The starting design is a nanobody of 122 residues, set against a YCII-related domain-containing protein from the Terrabacteria group. Every structure and every effect on binding described here is computed, not measured.

Target sequence: MQFDRFTITLLVLRPDAPELDEAAADALQDAHMAHLADLHEAGHLLAAGPLLGDPDRRFRGLSILNVDPERARALKEDDPAVRAGLYTIEAYPWIVPGGAMAFSPARFPRSMADARSVSSTDGREE

Starting nanobody: QVQLQESGGGLVQAGGSLRLSCAASGRTLDLLQMGWFRQAPGKEREFVAAVVWSDGSSYNADSVKGRFTISRDNAKNTVSLQMNSLKPEDTAVYYCAAERFYVGAGKPYQYWGQGTQVTVSS

Numbering runs sequentially along each chain, and residues are the nanobody's unless marked as the target's. The CDR3 loop makes most of the contacts. Its Val103 nestles against target Leu11, His32 and Tyr87, while Glu99 forms salt bridges with target Arg57 and Arg60, and Arg100 with target Glu22 and Asp26. CDR1 adds salt bridges from Arg27 to target Asp26 and from Asp30 to target Arg116, and CDR2 rests on target Leu52 and Gly53. Each candidate is made from the working design, the best so far, and compared with it.

What does Glu99→Tyr/Pro108→Gln/Tyr109→Gln do? In CDR3, Glu99 and Pro108 both meet target Arg57 and Arg60, while Tyr109 has no steady partner.

Prediction: The modelled interface deteriorates sharply. Tyr99 touches target Leu52 and Arg57, and the glutamines hydrogen-bond to target Glu19, Arg60 and Tyr87. These neutral contacts probably cannot replace the salt bridges of Glu99, though the other substitutions may share the blame.

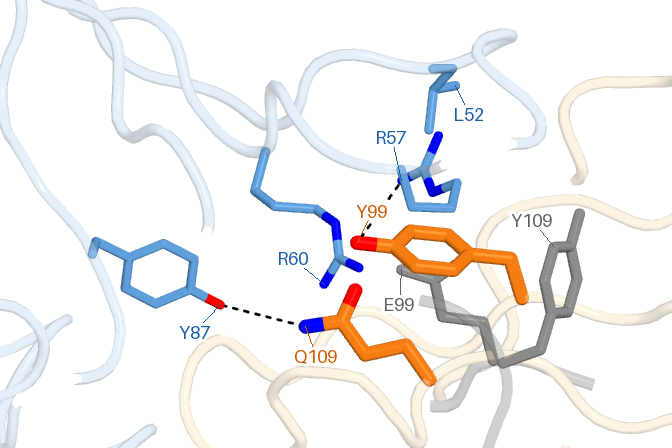
Glu99→Tyr and Tyr109→Gln near target Leu52, Arg57, Arg60 and Tyr87, with old side chains gray, new ones orange and target residues blue. Throughout, dashed lines are the polar contacts of just the one model drawn; the discussion ignores those that don't recur across predictions.

How does Leu32→Met/Pro108→Phe/Tyr111→Gly fare? Leu32 of CDR1 lies on target Leu52, Pro108 sits against the two target arginines, and Tyr111 of CDR3 hydrogen-bonds to target Glu22.

Prediction: This candidate is far less likely to bind, by the model, and finds no reliable position on the target. Losing proline's rigidity and tyrosine's hydroxyl could both matter.

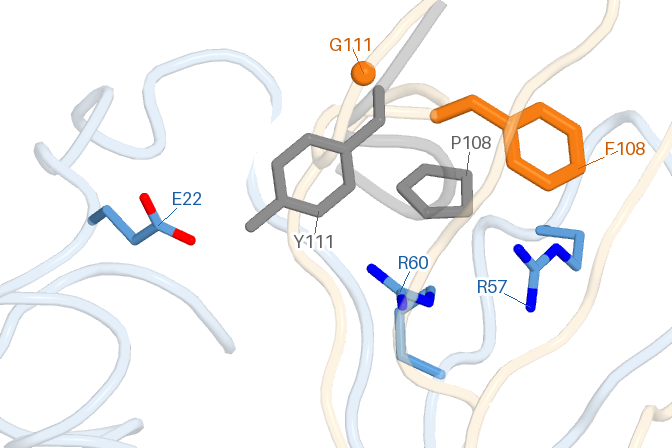
Pro108→Phe and Tyr111→Gly with target Glu22, Arg57 and Arg60.

What follows from Glu99→Asp/Gly106→Phe/Pro108→Ile? All three original residues touch target Arg60, Gly106 through a backbone hydrogen bond.

Prediction: Binding is predicted to be much weaker, with no dependable pose. Aspartate keeps the charge but shortens its reach, and replacing both glycine and proline may distort the loop.

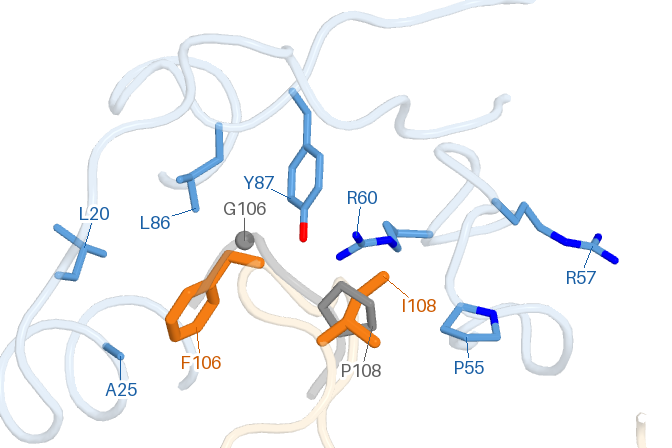
Gly106→Phe and Pro108→Ile among target Leu20, Arg57, Arg60, Leu86 and Tyr87.

What about Glu99→Phe alone, which puts an aromatic ring in place of the acid paired with target Arg57 and Arg60?

Prediction: The modelled interface deteriorates. Phe99 lies against target Pro55, and the salt bridges are gone. As the only substitution, it suggests that this basic patch is better served by a negative charge than by a hydrophobic ring.

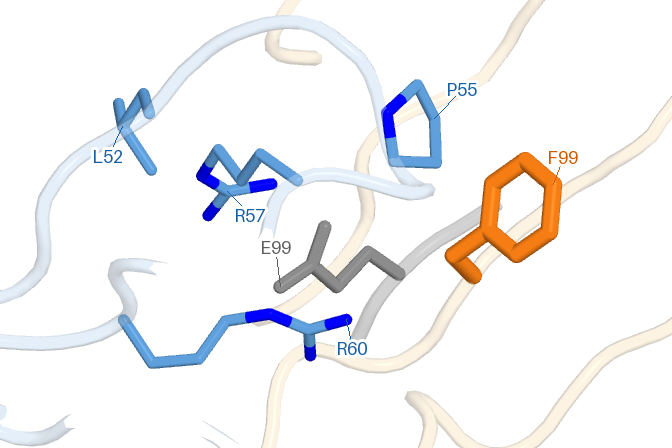
Glu99→Phe with target Leu52, Pro55, Arg57 and Arg60.

How does Leu29→Phe/Leu32→Phe/Tyr109→His compare? The CDR1 leucines touch target Arg116 and Leu52 respectively, and Tyr109 has no lasting contact.

Prediction: The candidate is predicted to bind more weakly. None of the new residues settles against the target, the nanobody shifts, and Arg100 loses its salt bridge to target Glu22. The shift may be the cost, but it cannot be traced to one substitution.

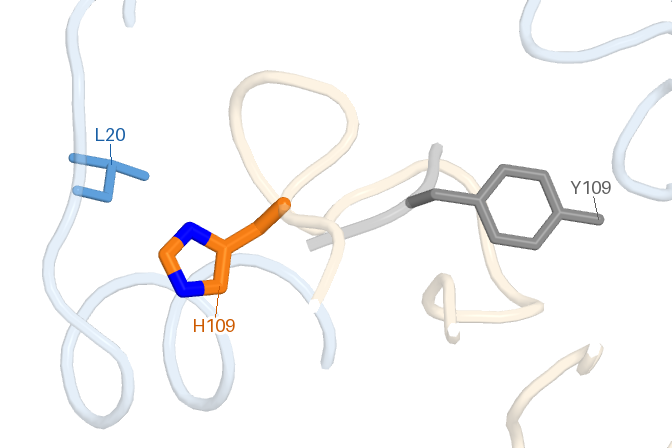
Tyr109→His with target Leu20.

What happens with Asp30→Trp/Gly104→Ile/Tyr111→Lys? Asp30 pairs with target Arg116 and touches target Met112, and Tyr111 bonds to target Glu22. In CDR3, Gly104 just grazes target Leu20, Ala25, Leu28, Gln29 and Leu86.

Prediction: By the model, binding becomes far less likely, and no convincing pose emerges. A salt bridge partner is removed, and the space around Gly104, although largely hydrophobic, may be too tight for isoleucine.

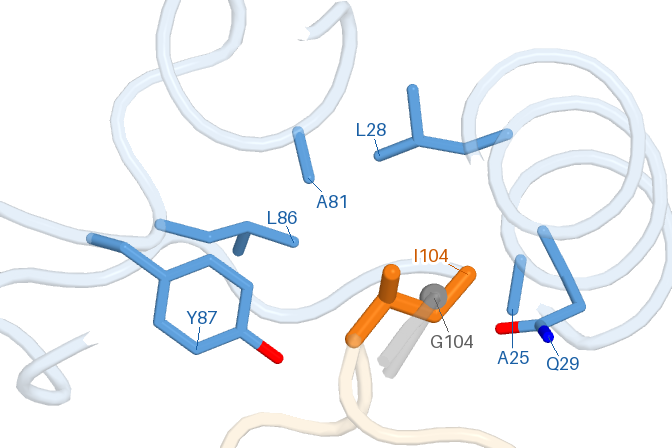
Gly104→Ile amid target Ala25, Leu28, Gln29, Ala81, Leu86 and Tyr87.

How does the tip of CDR3 respond to Val103→Met/Gly104→Ser/Gly106→Thr? Val103 fits against target Leu11, His32 and Tyr87 and makes a backbone hydrogen bond to the last. Gly104 makes only glancing contact, and Gly106 bonds to target Arg60.

Prediction: Weaker binding is predicted. The pose moves, Met103 only brushes the target and Thr106 has no steady partner, although the backbone of Ser104 now bonds to target Arg60. A compact valine with nearby glycines probably seats the loop better.

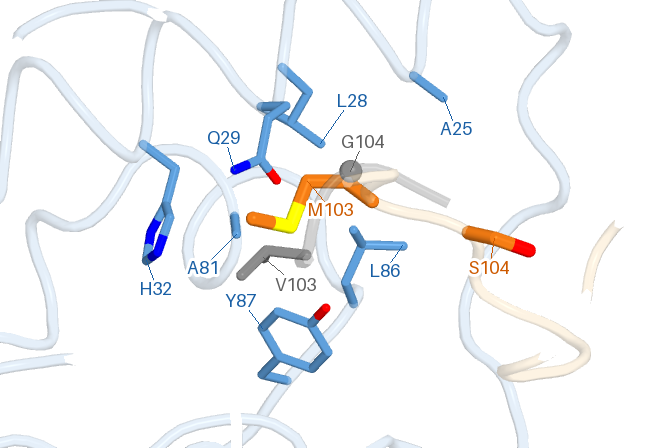
Val103→Met and Gly104→Ser near target Ala25, Gln29, His32 and Tyr87.

What is the effect of Leu32→Phe/Tyr59→Gly/Tyr111→Leu? Leu32 touches target Leu52, Tyr59 of CDR2 rests on target Gly53 and hydrogen-bonds to its backbone, and Tyr111 bonds to target Glu22.

Prediction: The modelled interface deteriorates severely, leaving no trustworthy pose. Neither glycine nor leucine can replace a tyrosine's side-chain hydrogen bond, which is a plausible cause.

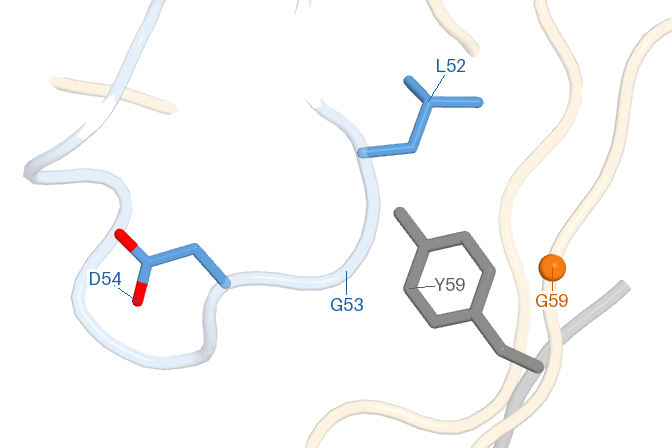
Tyr59→Gly beside target Leu52, Gly53 and Asp54.

Where does Arg27→Tyr/Tyr109→Phe/Tyr111→Ile lead? Arg27 and Tyr111 engage target Asp26 and Glu22 on an acidic helix, while Tyr109 has no regular partner.

Prediction: This candidate is less likely to bind, by the model. Tyr27 meets target Arg116 and Phe109 target Pro55, but Ile111 holds nothing, and Arg100 loses its bridge to target Glu22. The new packing seems a poor trade for polar bonds to that helix.

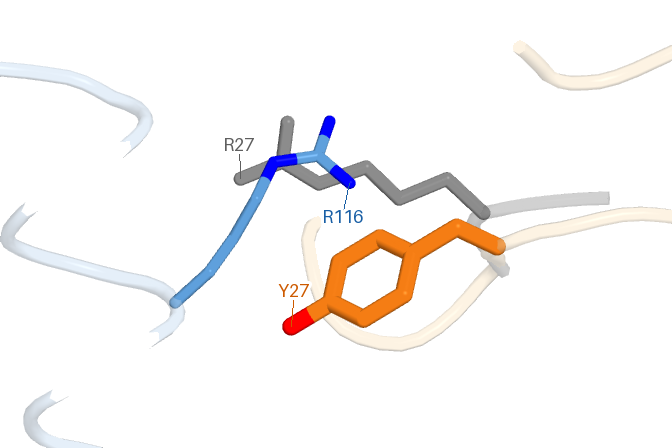
Arg27→Tyr with target Arg116.

What does Tyr102→Asp do on its own? This CDR3 tyrosine lies against target Gln29 and Pro50, and its backbone hydrogen-bonds to target Gln29 and Arg60.

Prediction: The nanobody is predicted to bind more tightly, and this becomes the working design. Asp102 touches target Ala25 and sits near the like charge of target Asp26, so its own contacts do not explain the gain. Removing the large ring may let its neighbours resettle: Phe101 moves onto target Pro50 and Met112, and Arg27 gains a salt bridge to target Glu22.

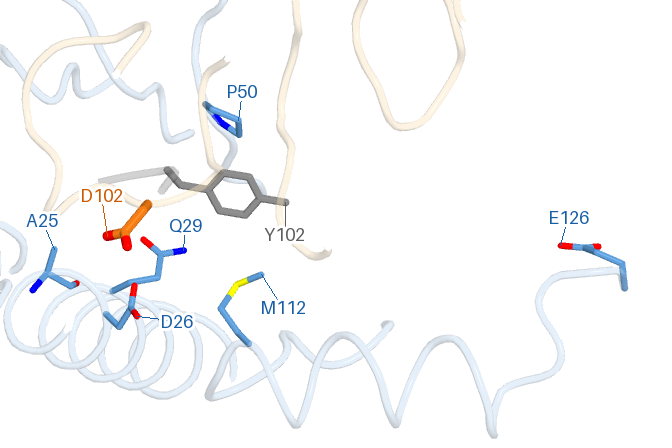
Tyr102→Asp with target Ala25, Asp26, Gln29, Pro50 and Met112.

With Asp102 in place, what comes of Glu99→Tyr/Arg100→Tyr/Lys107→Glu? Glu99 pairs with target Arg57 and Arg60, Arg100 with target Glu22 and Asp26, and Lys107 of CDR3 touches target Leu13.

Prediction: Much weaker binding is predicted, and the model cannot place the nanobody with confidence. The likely reason is that CDR3 loses its charged partners for both the basic and the acidic patch.

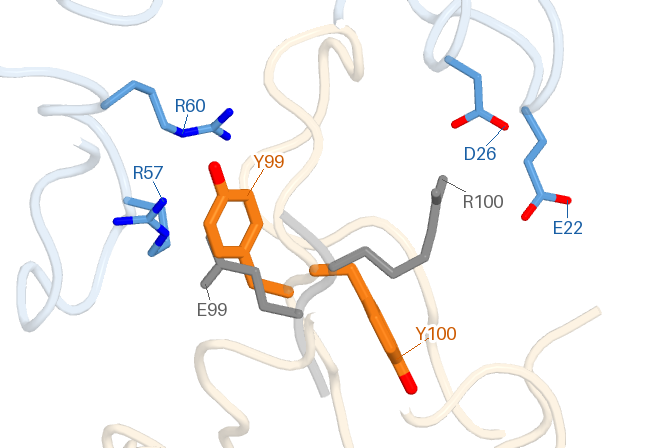
Glu99→Tyr and Arg100→Tyr with target Glu22, Asp26, Arg57 and Arg60.

How does Leu32→Phe/Phe101→Val/Tyr109→His turn out? In the working design, Leu32 touches target Pro50 and Leu52, Phe101 target Pro50 and Met112, and Tyr109 target Pro55.

Prediction: The modelled interface improves, and all three substitutions join Asp102 in the working design. Val101 lies on target Leu52, while Phe32 and His109 make no steady contact. Leu31 meets target Met112, and Asp102 leaves target Asp26 for target Gln29, although Glu99 loses its bridge to target Arg60. The smaller valine may allow a better fit with less repulsion. It cannot take sole credit, since Phe32 and His109 previously fared worse in a candidate that also had Phe29 and Tyr102.

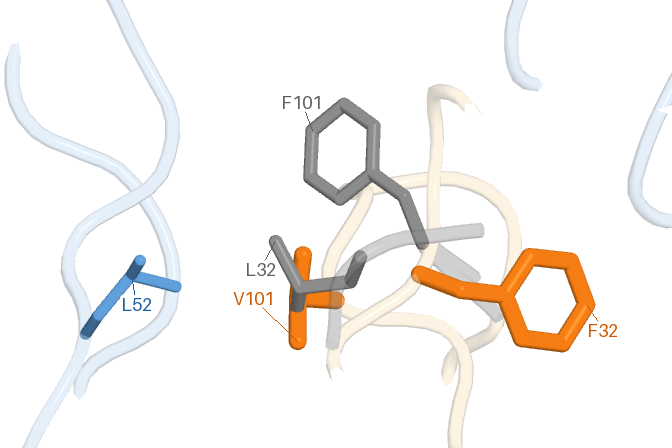
Phe101→Val and Leu32→Phe with target Leu52.

What results from Asp102→Tyr/Gly104→Arg/Ala105→Gly? Asp102 touches target Gln29, the backbone of Gly104 bonds to that same residue, and Ala105 skims target Ala25 and Arg60.

Prediction: The candidate is far less likely to bind, by the model, with no credible pose. It restores the tyrosine that was less favored earlier, and arginine may crowd the close approach that glycine allows.

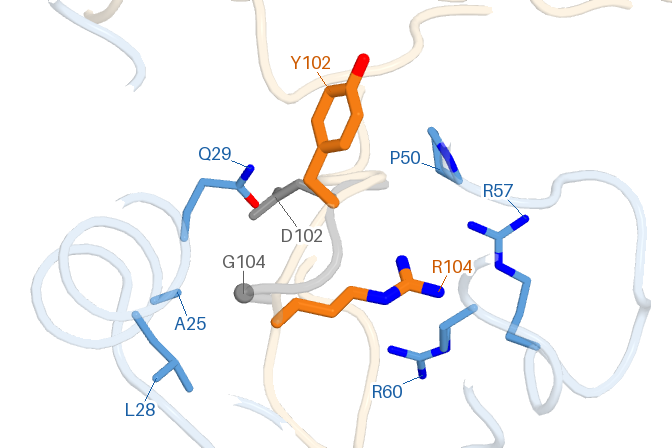
Gly104→Arg and Asp102→Tyr near target Ala25, Leu28, Gln29, Pro50 and Arg60.

What does Leu31→Asp/Val101→Ile/Gly106→Tyr change? Leu31 of CDR1 rests on target Met112, Val101 rests on target Leu52, and the backbone of Gly106 bonds to target Arg60.

Prediction: Predicted binding falls steeply, and the pose becomes uncertain. Aspartate is a poor partner for methionine, and tyrosine may not fit where glycine sat. The modest change to isoleucine cannot be judged separately.

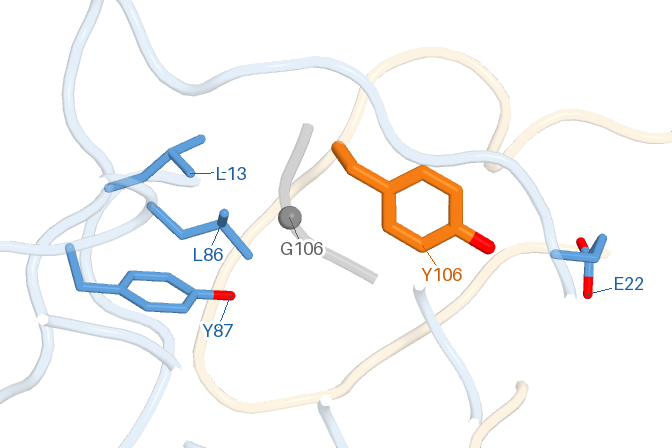
Gly106→Tyr with target Leu13, Glu22, Leu86 and Tyr87.

How does Thr28→Trp/Asp30→Arg/Pro108→Asp perform? In CDR1, Thr28 hydrogen-bonds to target Arg116 and Asp30 forms a salt bridge with it, while Pro108 lies against target Arg57.

Prediction: The modelled interface deteriorates greatly. Trp28 leans on target Arg116, Arg30 has no steady partner, and Asp108 lands near target Glu19. Reversing a paired charge and bringing two acids together probably both hurt.

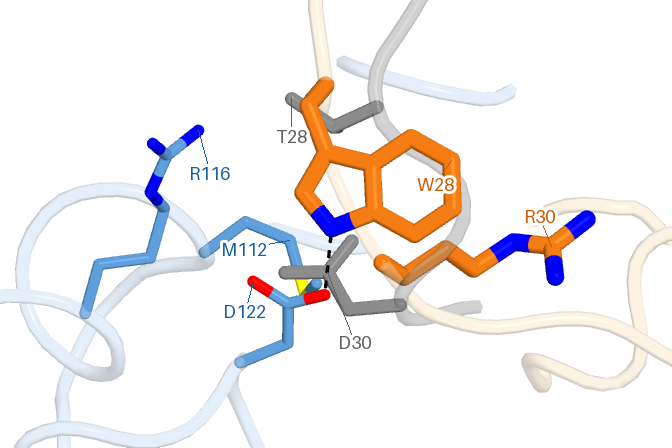
Thr28→Trp and Asp30→Arg with target Met112, Arg116 and Asp122.

The best design overall carries Leu32→Phe/Phe101→Val/Tyr102→Asp/Tyr109→His. It is predicted to bind more tightly than the start, with moderate confidence in its modelled interface.

Final nanobody: QVQLQESGGGLVQAGGSLRLSCAASGRTLDLFQMGWFRQAPGKEREFVAAVVWSDGSSYNADSVKGRFTISRDNAKNTVSLQMNSLKPEDTAVYYCAAERVDVGAGKPHQYWGQGTQVTVSS

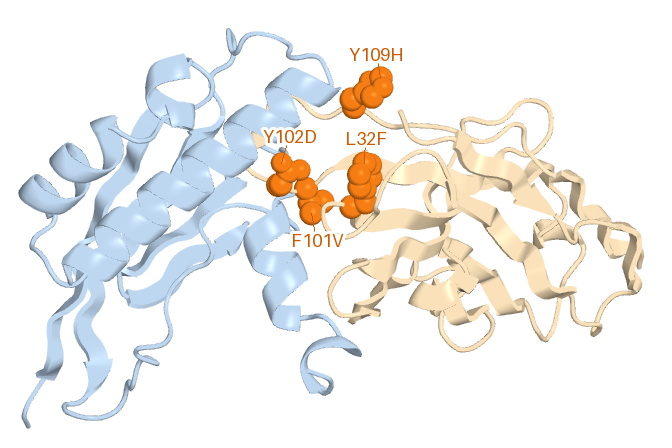
The whole final complex, with the target pale blue, the nanobody pale orange and the side chains that differ from the start as orange spheres.

For this target, the predictions favor matched charges around a compact CDR3 tip. Target Glu22 and Asp26 are served by Arg27 and Arg100, with Tyr111 adding a hydrogen bond to the glutamate. Target Arg57 suits the acidic Glu99, and target Arg116 suits Asp30 and Thr28. Hydrophobic contact comes from Val103 against target Leu11, His32 and Tyr87, from Val52 and Val101 on target Leu52, and from Leu31 on target Met112. Aspartate is preferred to tyrosine at 102, and the backbones of Gly104 and Gly106 bond to target Gln29 and Arg60.

The predictions disfavor trading salt bridges for aromatic rings, putting side chains on those glycines, and replacing Pro108 or Tyr111. Only the preferences at 99 and 102 rest on single substitutions, and the others are inferred from contacts and combined changes.